Side chain edits in a minibinder against a CopG domain protein

A phenylalanine projects from a strand of the target, a ribbon-helix-helix CopG domain-containing protein, at a site whose helices carry both hydrophobic and charged side chains.

Target sequence: MAKEKNPKSETLSFTLPKTLRLELSAIIETGYYDSVSEFLRDAMRNILLNRKDLRIAIASVLYKEGKISFGKAVEIANVNYEEMKSILLEKGMKRRSGSETKEEVRASLEKFKNWKKS

The starting design is an 87-residue minibinder: SDYIELDFESVIALFIFIMMLLAIADENPDDEEGFRKEGSKLRQEVLEENKDSKHADGIKEIASEIYDLLAEENKMEVAKRAAAANQ

The predicted pose of the binder on its target:
């Protein structure tokens, strides 16, 4: 249940239980998943499949921070090229220059490579 | 309270943190120190990036709890593979 709004923000509040560790451990004990990482990968993949707003938000943040290319942002958002371009322009973002992103993008992409295999 | 409150931006930051931490786990399946080094660095970066957030404490708590769970999982996987290698 959402609580009182942050007075400086118009975004909705989100709540998570403090027993998160207990709940995640219980999921493993059911035998449905072999590990916490398997559960988290499955849950996050399903969220991204069903929540276009989250796919777009995540791709936009990663692109803005220079962690992924525009082409990768389109892939993560799972929208067409023109739609992603319009979204980033509406957010006041320009396509990143390739020269500014080379070194940092390379490091970040290595961390994301196994995510793509699933 | 029994709940941690977050806004949408904080949820996105944690989602990205988890994605990257899982990638670190995949890169270090036999290396407990490698996971702890890279995972701790990632956690510190997320905390620094969000230090001015009204939800900084909530982000820290959730990120640390997820890190601890995955670090323990990595430790168990490393021990399991070492045992298998010894027959």
């Amino acid at each position: 249940m959402a609580k009182e709004k942050n007075p400086k923000s118009e975004t909705l509040s989100f709540t998570l239980p403090k027993t998160l560790r207990l709940e995640l451990s219980a999921i493993i004990e059911t035998g449905y998943y072999d590990s916490v990482s398997e559960f988290l990968r499955d849950a996050m993949r399903n969220i991204l499949l069903n929540r276009k707003d989250l796919r777009i938000a995540i791709a936009s943040v990663l692109y803005k921070e220079g962690k992924i290319s525009f082409g990768k942002a389109v892939e993560i958002a799972n929208v067409n090229y023109e739609e992603m371009k319009s979204i980033l322009l509406e957010k006041g973002m320009k396509r990143r220059s390739g020269s500014e992103t080379k070194e940092e993008v390379r490091a970040s992409l290595e961390k994301f490579k196994n995510w793509k295999k699933s | 309270s029994d709940y941690i409150e977050l806004d949408f931006e904080s949820v996105i930051a944690l989602f990205i943190f988890i994605m990257m931490l899982l990638a670190i786990a995949d890169e270090n399946p036999d290396d407990e120190e490698g996971f702890r080094k890279e995972g701790s660095k990632l956690r510190q970066e997320v905390l620094e990036e969000n230090k001015d957030s009204k939800h900084a404490d909530g982000i820290k708590e959730i990120a640390s709890e997820i890190y601890d769970l995955l670090a323990e999982e990595n430790k168990m996987e490393v021990a399991k593979r070492a045992a298998a290698a010894n027959q």

Every structure and binding outcome here comes from computation, and none has been measured. Each candidate edits the binder and is compared with the working design, the best so far, which at first is the starting design.

1. Problem: Characterise the effect on binding of D7K, in the loop after the binder's strand. Solution: Unfavourable: predicted binding suffers. Binder D7 only grazes target L12 and F14, and the lysine candidate cannot be placed reliably on the target. The edit reverses a charge, but such faint contacts do not explain the loss. D7 stays.

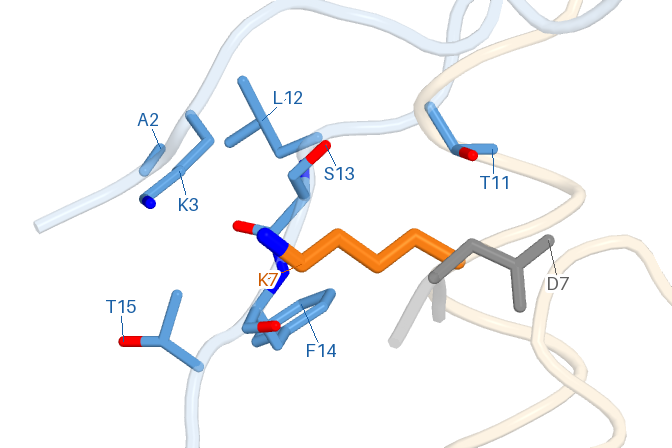
D7K laid onto the earlier pose near target L12 and F14, with the old side chain gray, the new one orange and target residues blue. These views use one predicted model apiece and draw its polar contacts as dashes; the text follows the consensus of the predictions, so the two can differ.

2. Problem: Does F15D, in the binder's first helix, leave binding better or worse? Solution: Far worse, by prediction. Binder F15 rests against target M44, I47, L48 and I58, whereas the aspartate candidate has no dependable pose. The likely cause is the cost of stripping water from a charged group to bury it in a hydrophobic patch. The edit is dropped.

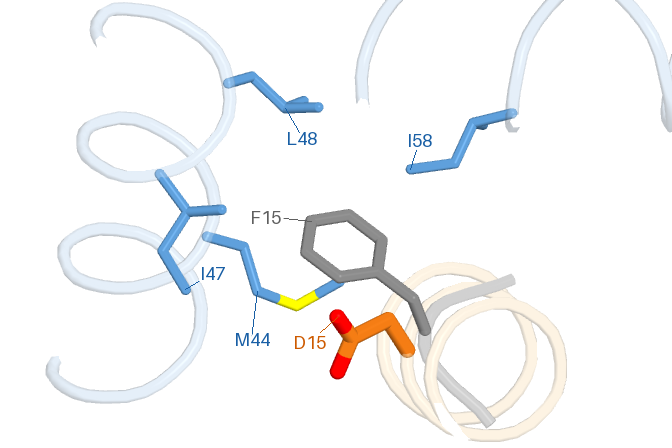
F15D laid onto the earlier pose, with target M44, I47, L48 and I58.

3. Problem: True or false: with F8E, in the first helix, the binder no longer binds as well as the working design. Solution: False; it is predicted to bind about as well. Binder F8 touches target F14, L54 and A57, and glutamate keeps only F14. This position may be exposed enough for the carboxylate to stay in water. With no gain, F8 remains.

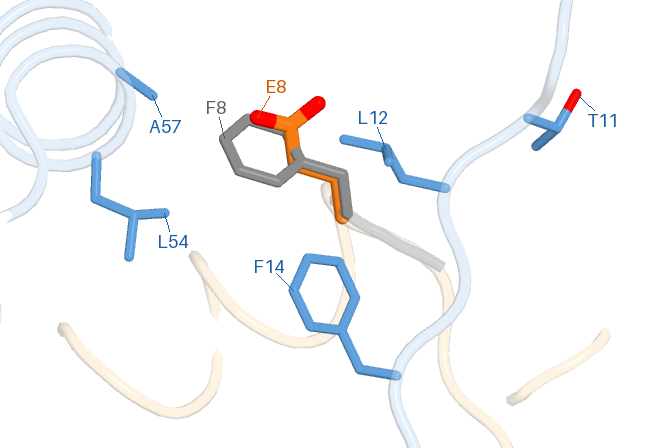
F8E beside target F14, L54 and A57.

4. Problem: Categorise E49K, in the second helix: affinity-enhancing, affinity-reducing or affinity-neutral. Solution: Affinity-enhancing, as modelled. Binder E49 forms a salt bridge with target K67 but sits near the like charge of target E65. Lysine instead lies against E65 and pairs with it, so turning repulsion into attraction probably explains the gain. Although binder S1 loses a backbone hydrogen bond to target K18, E49K enters the working design.

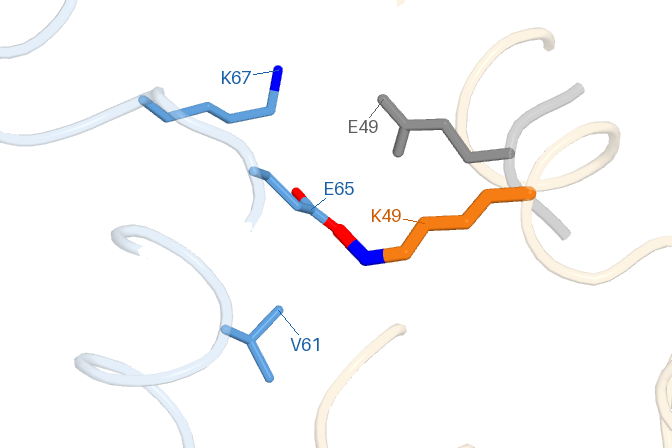
E49K with target V61, E65 and K67.

5. Problem: Characterise the effect of L6F, in the binder's strand. Solution: Neutral: predicted binding is essentially unaltered. Both residues make a backbone hydrogen bond with target F14 and lean on target L16. Strands pair through their main chains, and the larger hydrophobic side chain appears to add nothing. L6 is retained.

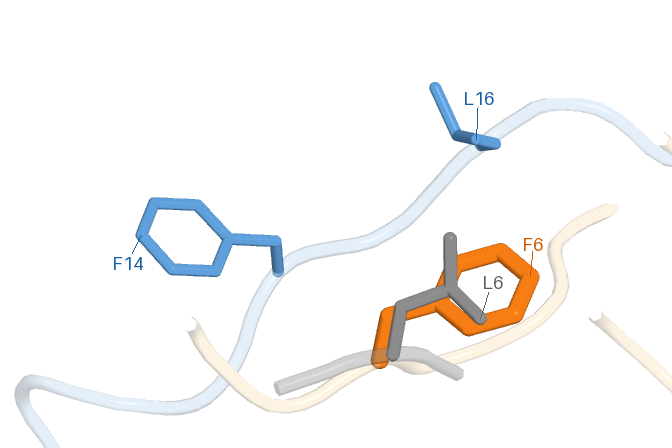
L6F next to target F14 and L16.

6. Problem: Tell me whether Y3S, also in the strand, leaves binding better or worse. Solution: Neither; computed binding looks about equal. Binder Y3 covers target T15, L16 and P17, while the small serine reaches only T15. The ring's extra contacts therefore seem to contribute little. The working design is unchanged.

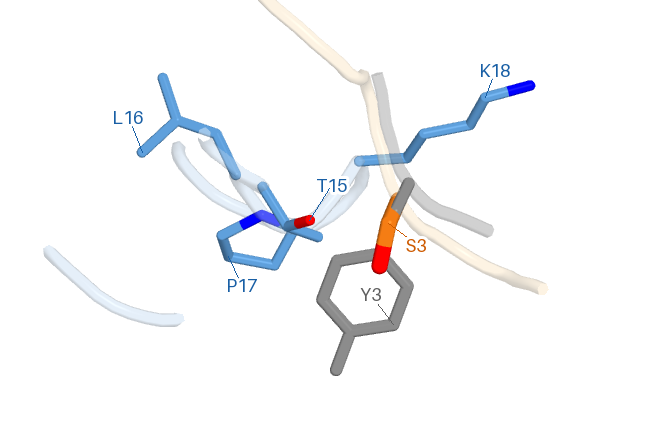
Y3S alongside target T15, L16 and P17.

7. Problem: True or false: D7V in the loop, together with I62M in the third helix, weakens binding. Solution: True, the candidate is predicted to bind less well. In the working design, binder D7 touches target T11, whereas valine finds no lasting partner. Binder position 62 moves from target L16 to P17. The pose shifts, costing binder D2 its backbone hydrogen bond with target K18, and binder Y3 its contacts with target T15 and L16. Disturbed strand pairing may be responsible, but neither edit can be blamed alone. Both are dropped.

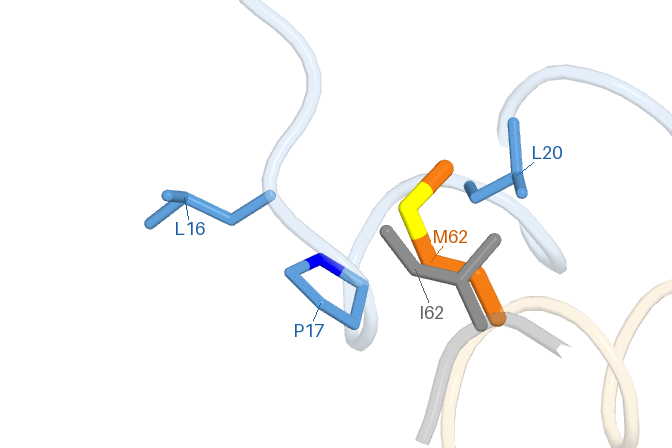
I62M with target L16, P17 and L20.

8. Problem: Categorise D26T, in the first helix, by its effect on affinity. Solution: Affinity-neutral in the prediction. Binder D26 forms a salt bridge with target R41. Threonine hydrogen-bonds to that arginine and also touches target N114, which plausibly makes up for the lost charge pair. D26 stays.

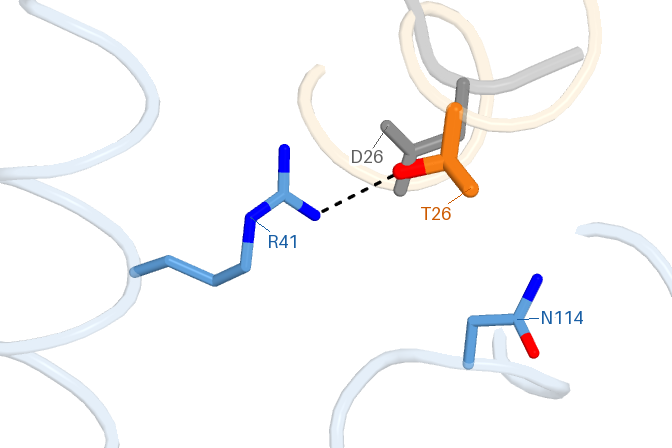
D26T near target R41 and N114.

9. Problem: Characterise the effect of M20E, in the first helix. Solution: Favourable: predicted binding improves. In the working design, binder M20 lies against target K67. Glutamate preserves that contact and adds a salt bridge to the same lysine. It probably suits the spot because its methylene groups offer some of methionine's packing while its tip complements the positive charge. M20E is carried forward alongside E49K.

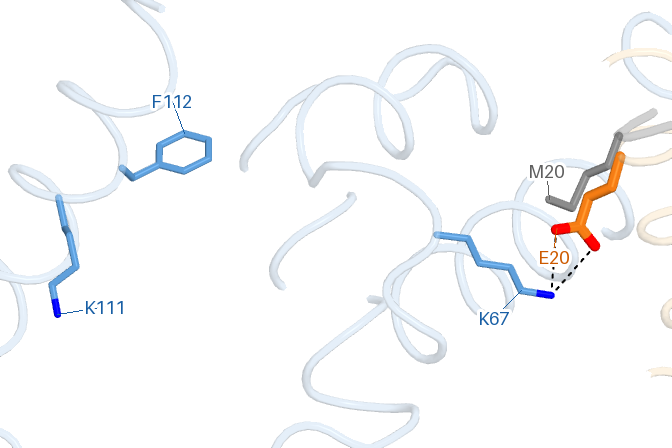
M20E with target K67, K111 and F112.

10. Problem: Is binding better or worse with I4L, in the strand? Solution: Neither; modelled binding is about level. Leucine repeats isoleucine's backbone hydrogen bond with target L16 and its contact with target K18, though binder Y3 slips off target T15. The two isomers appear interchangeable here, and I4 remains.

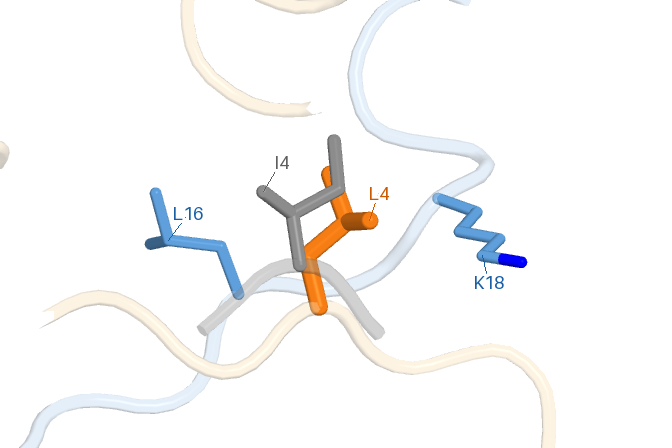
I4L beside target L16 and K18.

11. Problem: True or false: with F15A, in the first helix, the binder falls short of the working design. Solution: False; it is expected to bind about as well. Alanine keeps target M44 and I58 but gives up I47 and L48, and binder E73 loses a hydrogen bond to the backbone of target V36. This tolerance suggests that F15D suffers from its charge more than from losing the ring. The edit is not adopted.

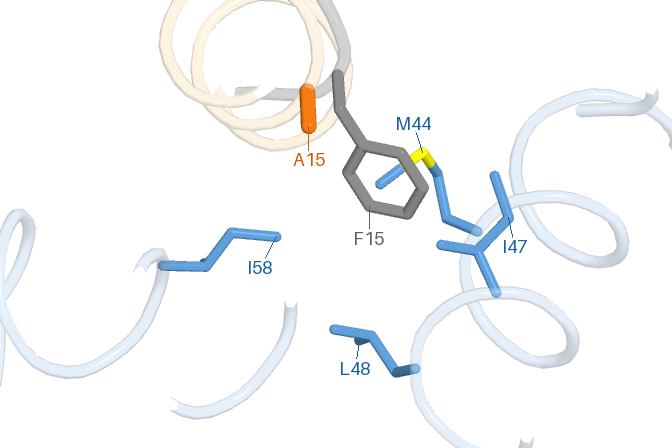
F15A facing target M44, I47, L48 and I58.

12. Problem: Categorise L70W, in the third helix: does it enhance, reduce or preserve affinity? Solution: It reduces predicted affinity. Binder L70 fits against target V36, S37 and L40. Tryptophan loses V36, which binder L69 picks up. Binder E73 also loses its hydrogen bonds to target S37, and binder E65 its salt bridge with target R21. The bulky indole probably pushes these polar partners apart. L70 stays.

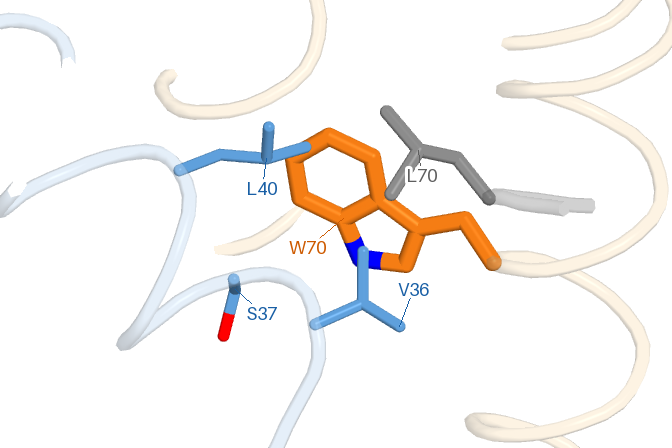
L70W with target V36, S37 and L40.

13. Problem: Characterise the effect of E61D, in the third helix. Solution: Neutral: computed binding hardly changes. Binder E61 only brushes target K18, and the shorter aspartate makes no persistent contact with the target. The charge is conserved, and there is presumably little interaction to lose. E61 is retained.

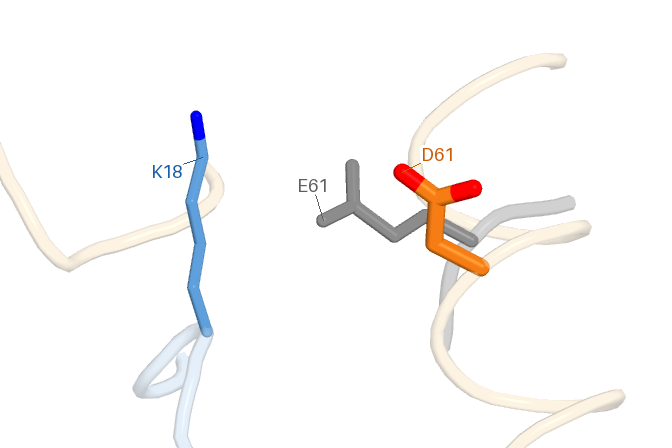
E61D near target K18.

14. Problem: Tell me whether F8W, in the first helix, leaves binding better or worse. Solution: Neither; the prediction is much the same. Of phenylalanine's partners, target F14, L54 and A57, tryptophan keeps only L54, which binder F15 now touches too. Taken with F8E, this suggests a position tolerant of quite different side chains. F8 remains.

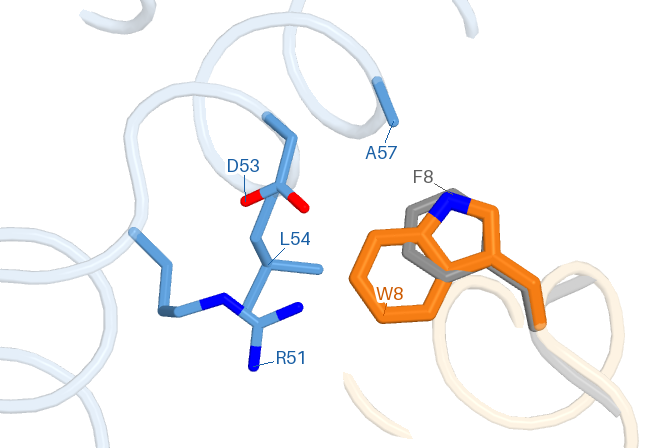
F8W with the old binder laid onto the new pose, near target R51, D53, L54 and A57.

15. Problem: True or false: with I12V and F15L, both in the first helix, the binder no longer matches the working design's binding. Solution: False; it is predicted to bind better. Binder V12 keeps target A57 and I58 but releases L54. Binder L15 takes up target L54, loses L48, and keeps M44, I47 and I58. These smaller hydrophobic residues, about a helical turn apart, may fit the patch more comfortably, though their separate contributions are unknown. Both join the working design.

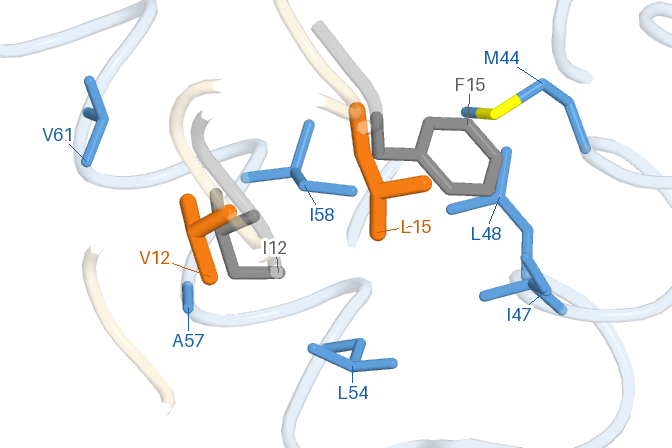
I12V and F15L with target M44, I47, L48, L54, A57 and I58.

16. Problem: Categorise the paired strand edits Y3W and I4N by their effect on affinity. Solution: Affinity-neutral, as computed. Binder W3 keeps target L16 and trades T15 and P17 for L20. Binder N4 touches and hydrogen-bonds to target R21, in place of the backbone bond to L16 and contact with K18. Elsewhere, binder V11 and L69 gain target L16 and V36, while binder D2, F8 and I62 lose target K18, L12 and L16, respectively. The gains and losses may cancel. Neither edit is kept.

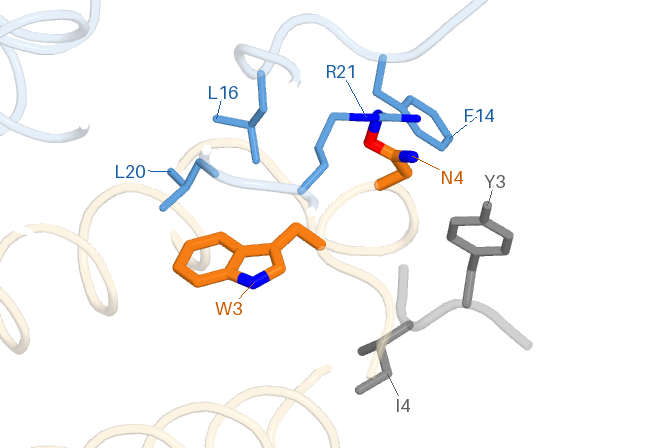
Y3W and I4N with the old binder laid onto the new pose, near target F14, L16, L20 and R21.

17. Problem: Characterise the joint effect of Y3D in the strand and D7H in the loop. Solution: Strongly unfavourable: predicted binding suffers greatly. Binder Y3 rests on target T15, L16 and P17, and binder D7 skims target L12 and F14, but neither replacement holds a stable contact. The pose moves, and binder D2 loses its backbone bond with target K18. Aspartate is a poor strand former, and every candidate replacing D7 fares worse, so either edit could contribute. Both are dropped.

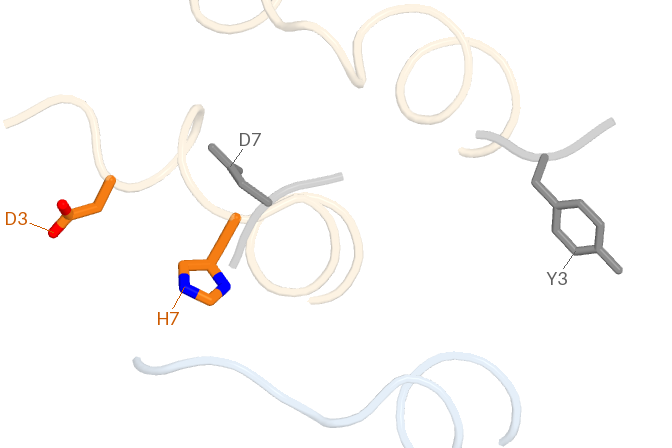
Y3D and D7H with the old binder laid onto the new pose and no target residue near enough to draw.

18. Problem: Does E20D, in the first helix, leave binding better or worse? Solution: Worse, in the prediction. Binder E20 forms a salt bridge with target K67 and nestles against both K67 and F112. Aspartate pairs with target K67 and K111 but loses that packing. Being one methylene shorter, it apparently sacrifices more than the added charge pair returns. E20 stays.

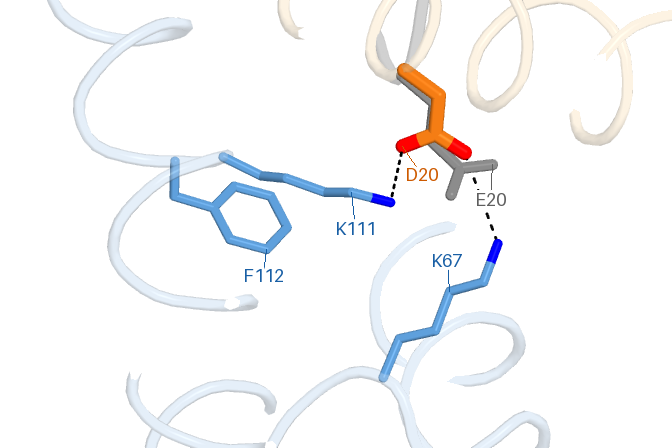
E20D with target K67, K111 and F112.

The best design overall is candidate 15, which carries I12V, F15L, M20E and E49K. It is predicted to bind far better than the starting design, with a confidently modelled interface.

Final sequence: SDYIELDFESVVALLIFIMELLAIADENPDDEEGFRKEGSKLRQEVLEKNKDSKHADGIKEIASEIYDLLAEENKMEVAKRAAAANQ

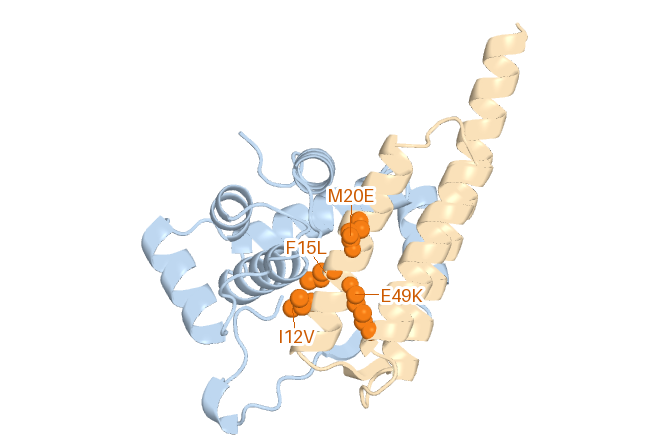
The whole final complex, with the target pale blue, the binder pale orange and side chains that differ from the start as orange spheres.

The predictions favour a binder that pairs with the target's strand and lays hydrophobic side chains against its helices. Binder positions 2, 4 and 6 make backbone bonds with target K18, L16 and F14, and the strand accepts several side chain changes. Binder V12, L15, I16, I18, M19 and L22 cover the surface around target L40, M44 and I58, with valine and leucine the preferred pair at 12 and 15. On the third helix, leucine suits position 70, near the hydrogen bonds from binder E73 to target S37.

Around this core, the predictions favour complementary charges: lysine at binder 49 for target E65, and glutamate at binder 20, long enough to pair with target K67 while touching F112. Binder D26 and D68 meet target R41 and R21, though threonine serves about equally at 26. The changes to avoid in the binder are aspartate at 15, shortening glutamate 20 and tryptophan at 70. Replacing D7 also looks risky, although only lysine is tested there alone and the contacts leave the reason open.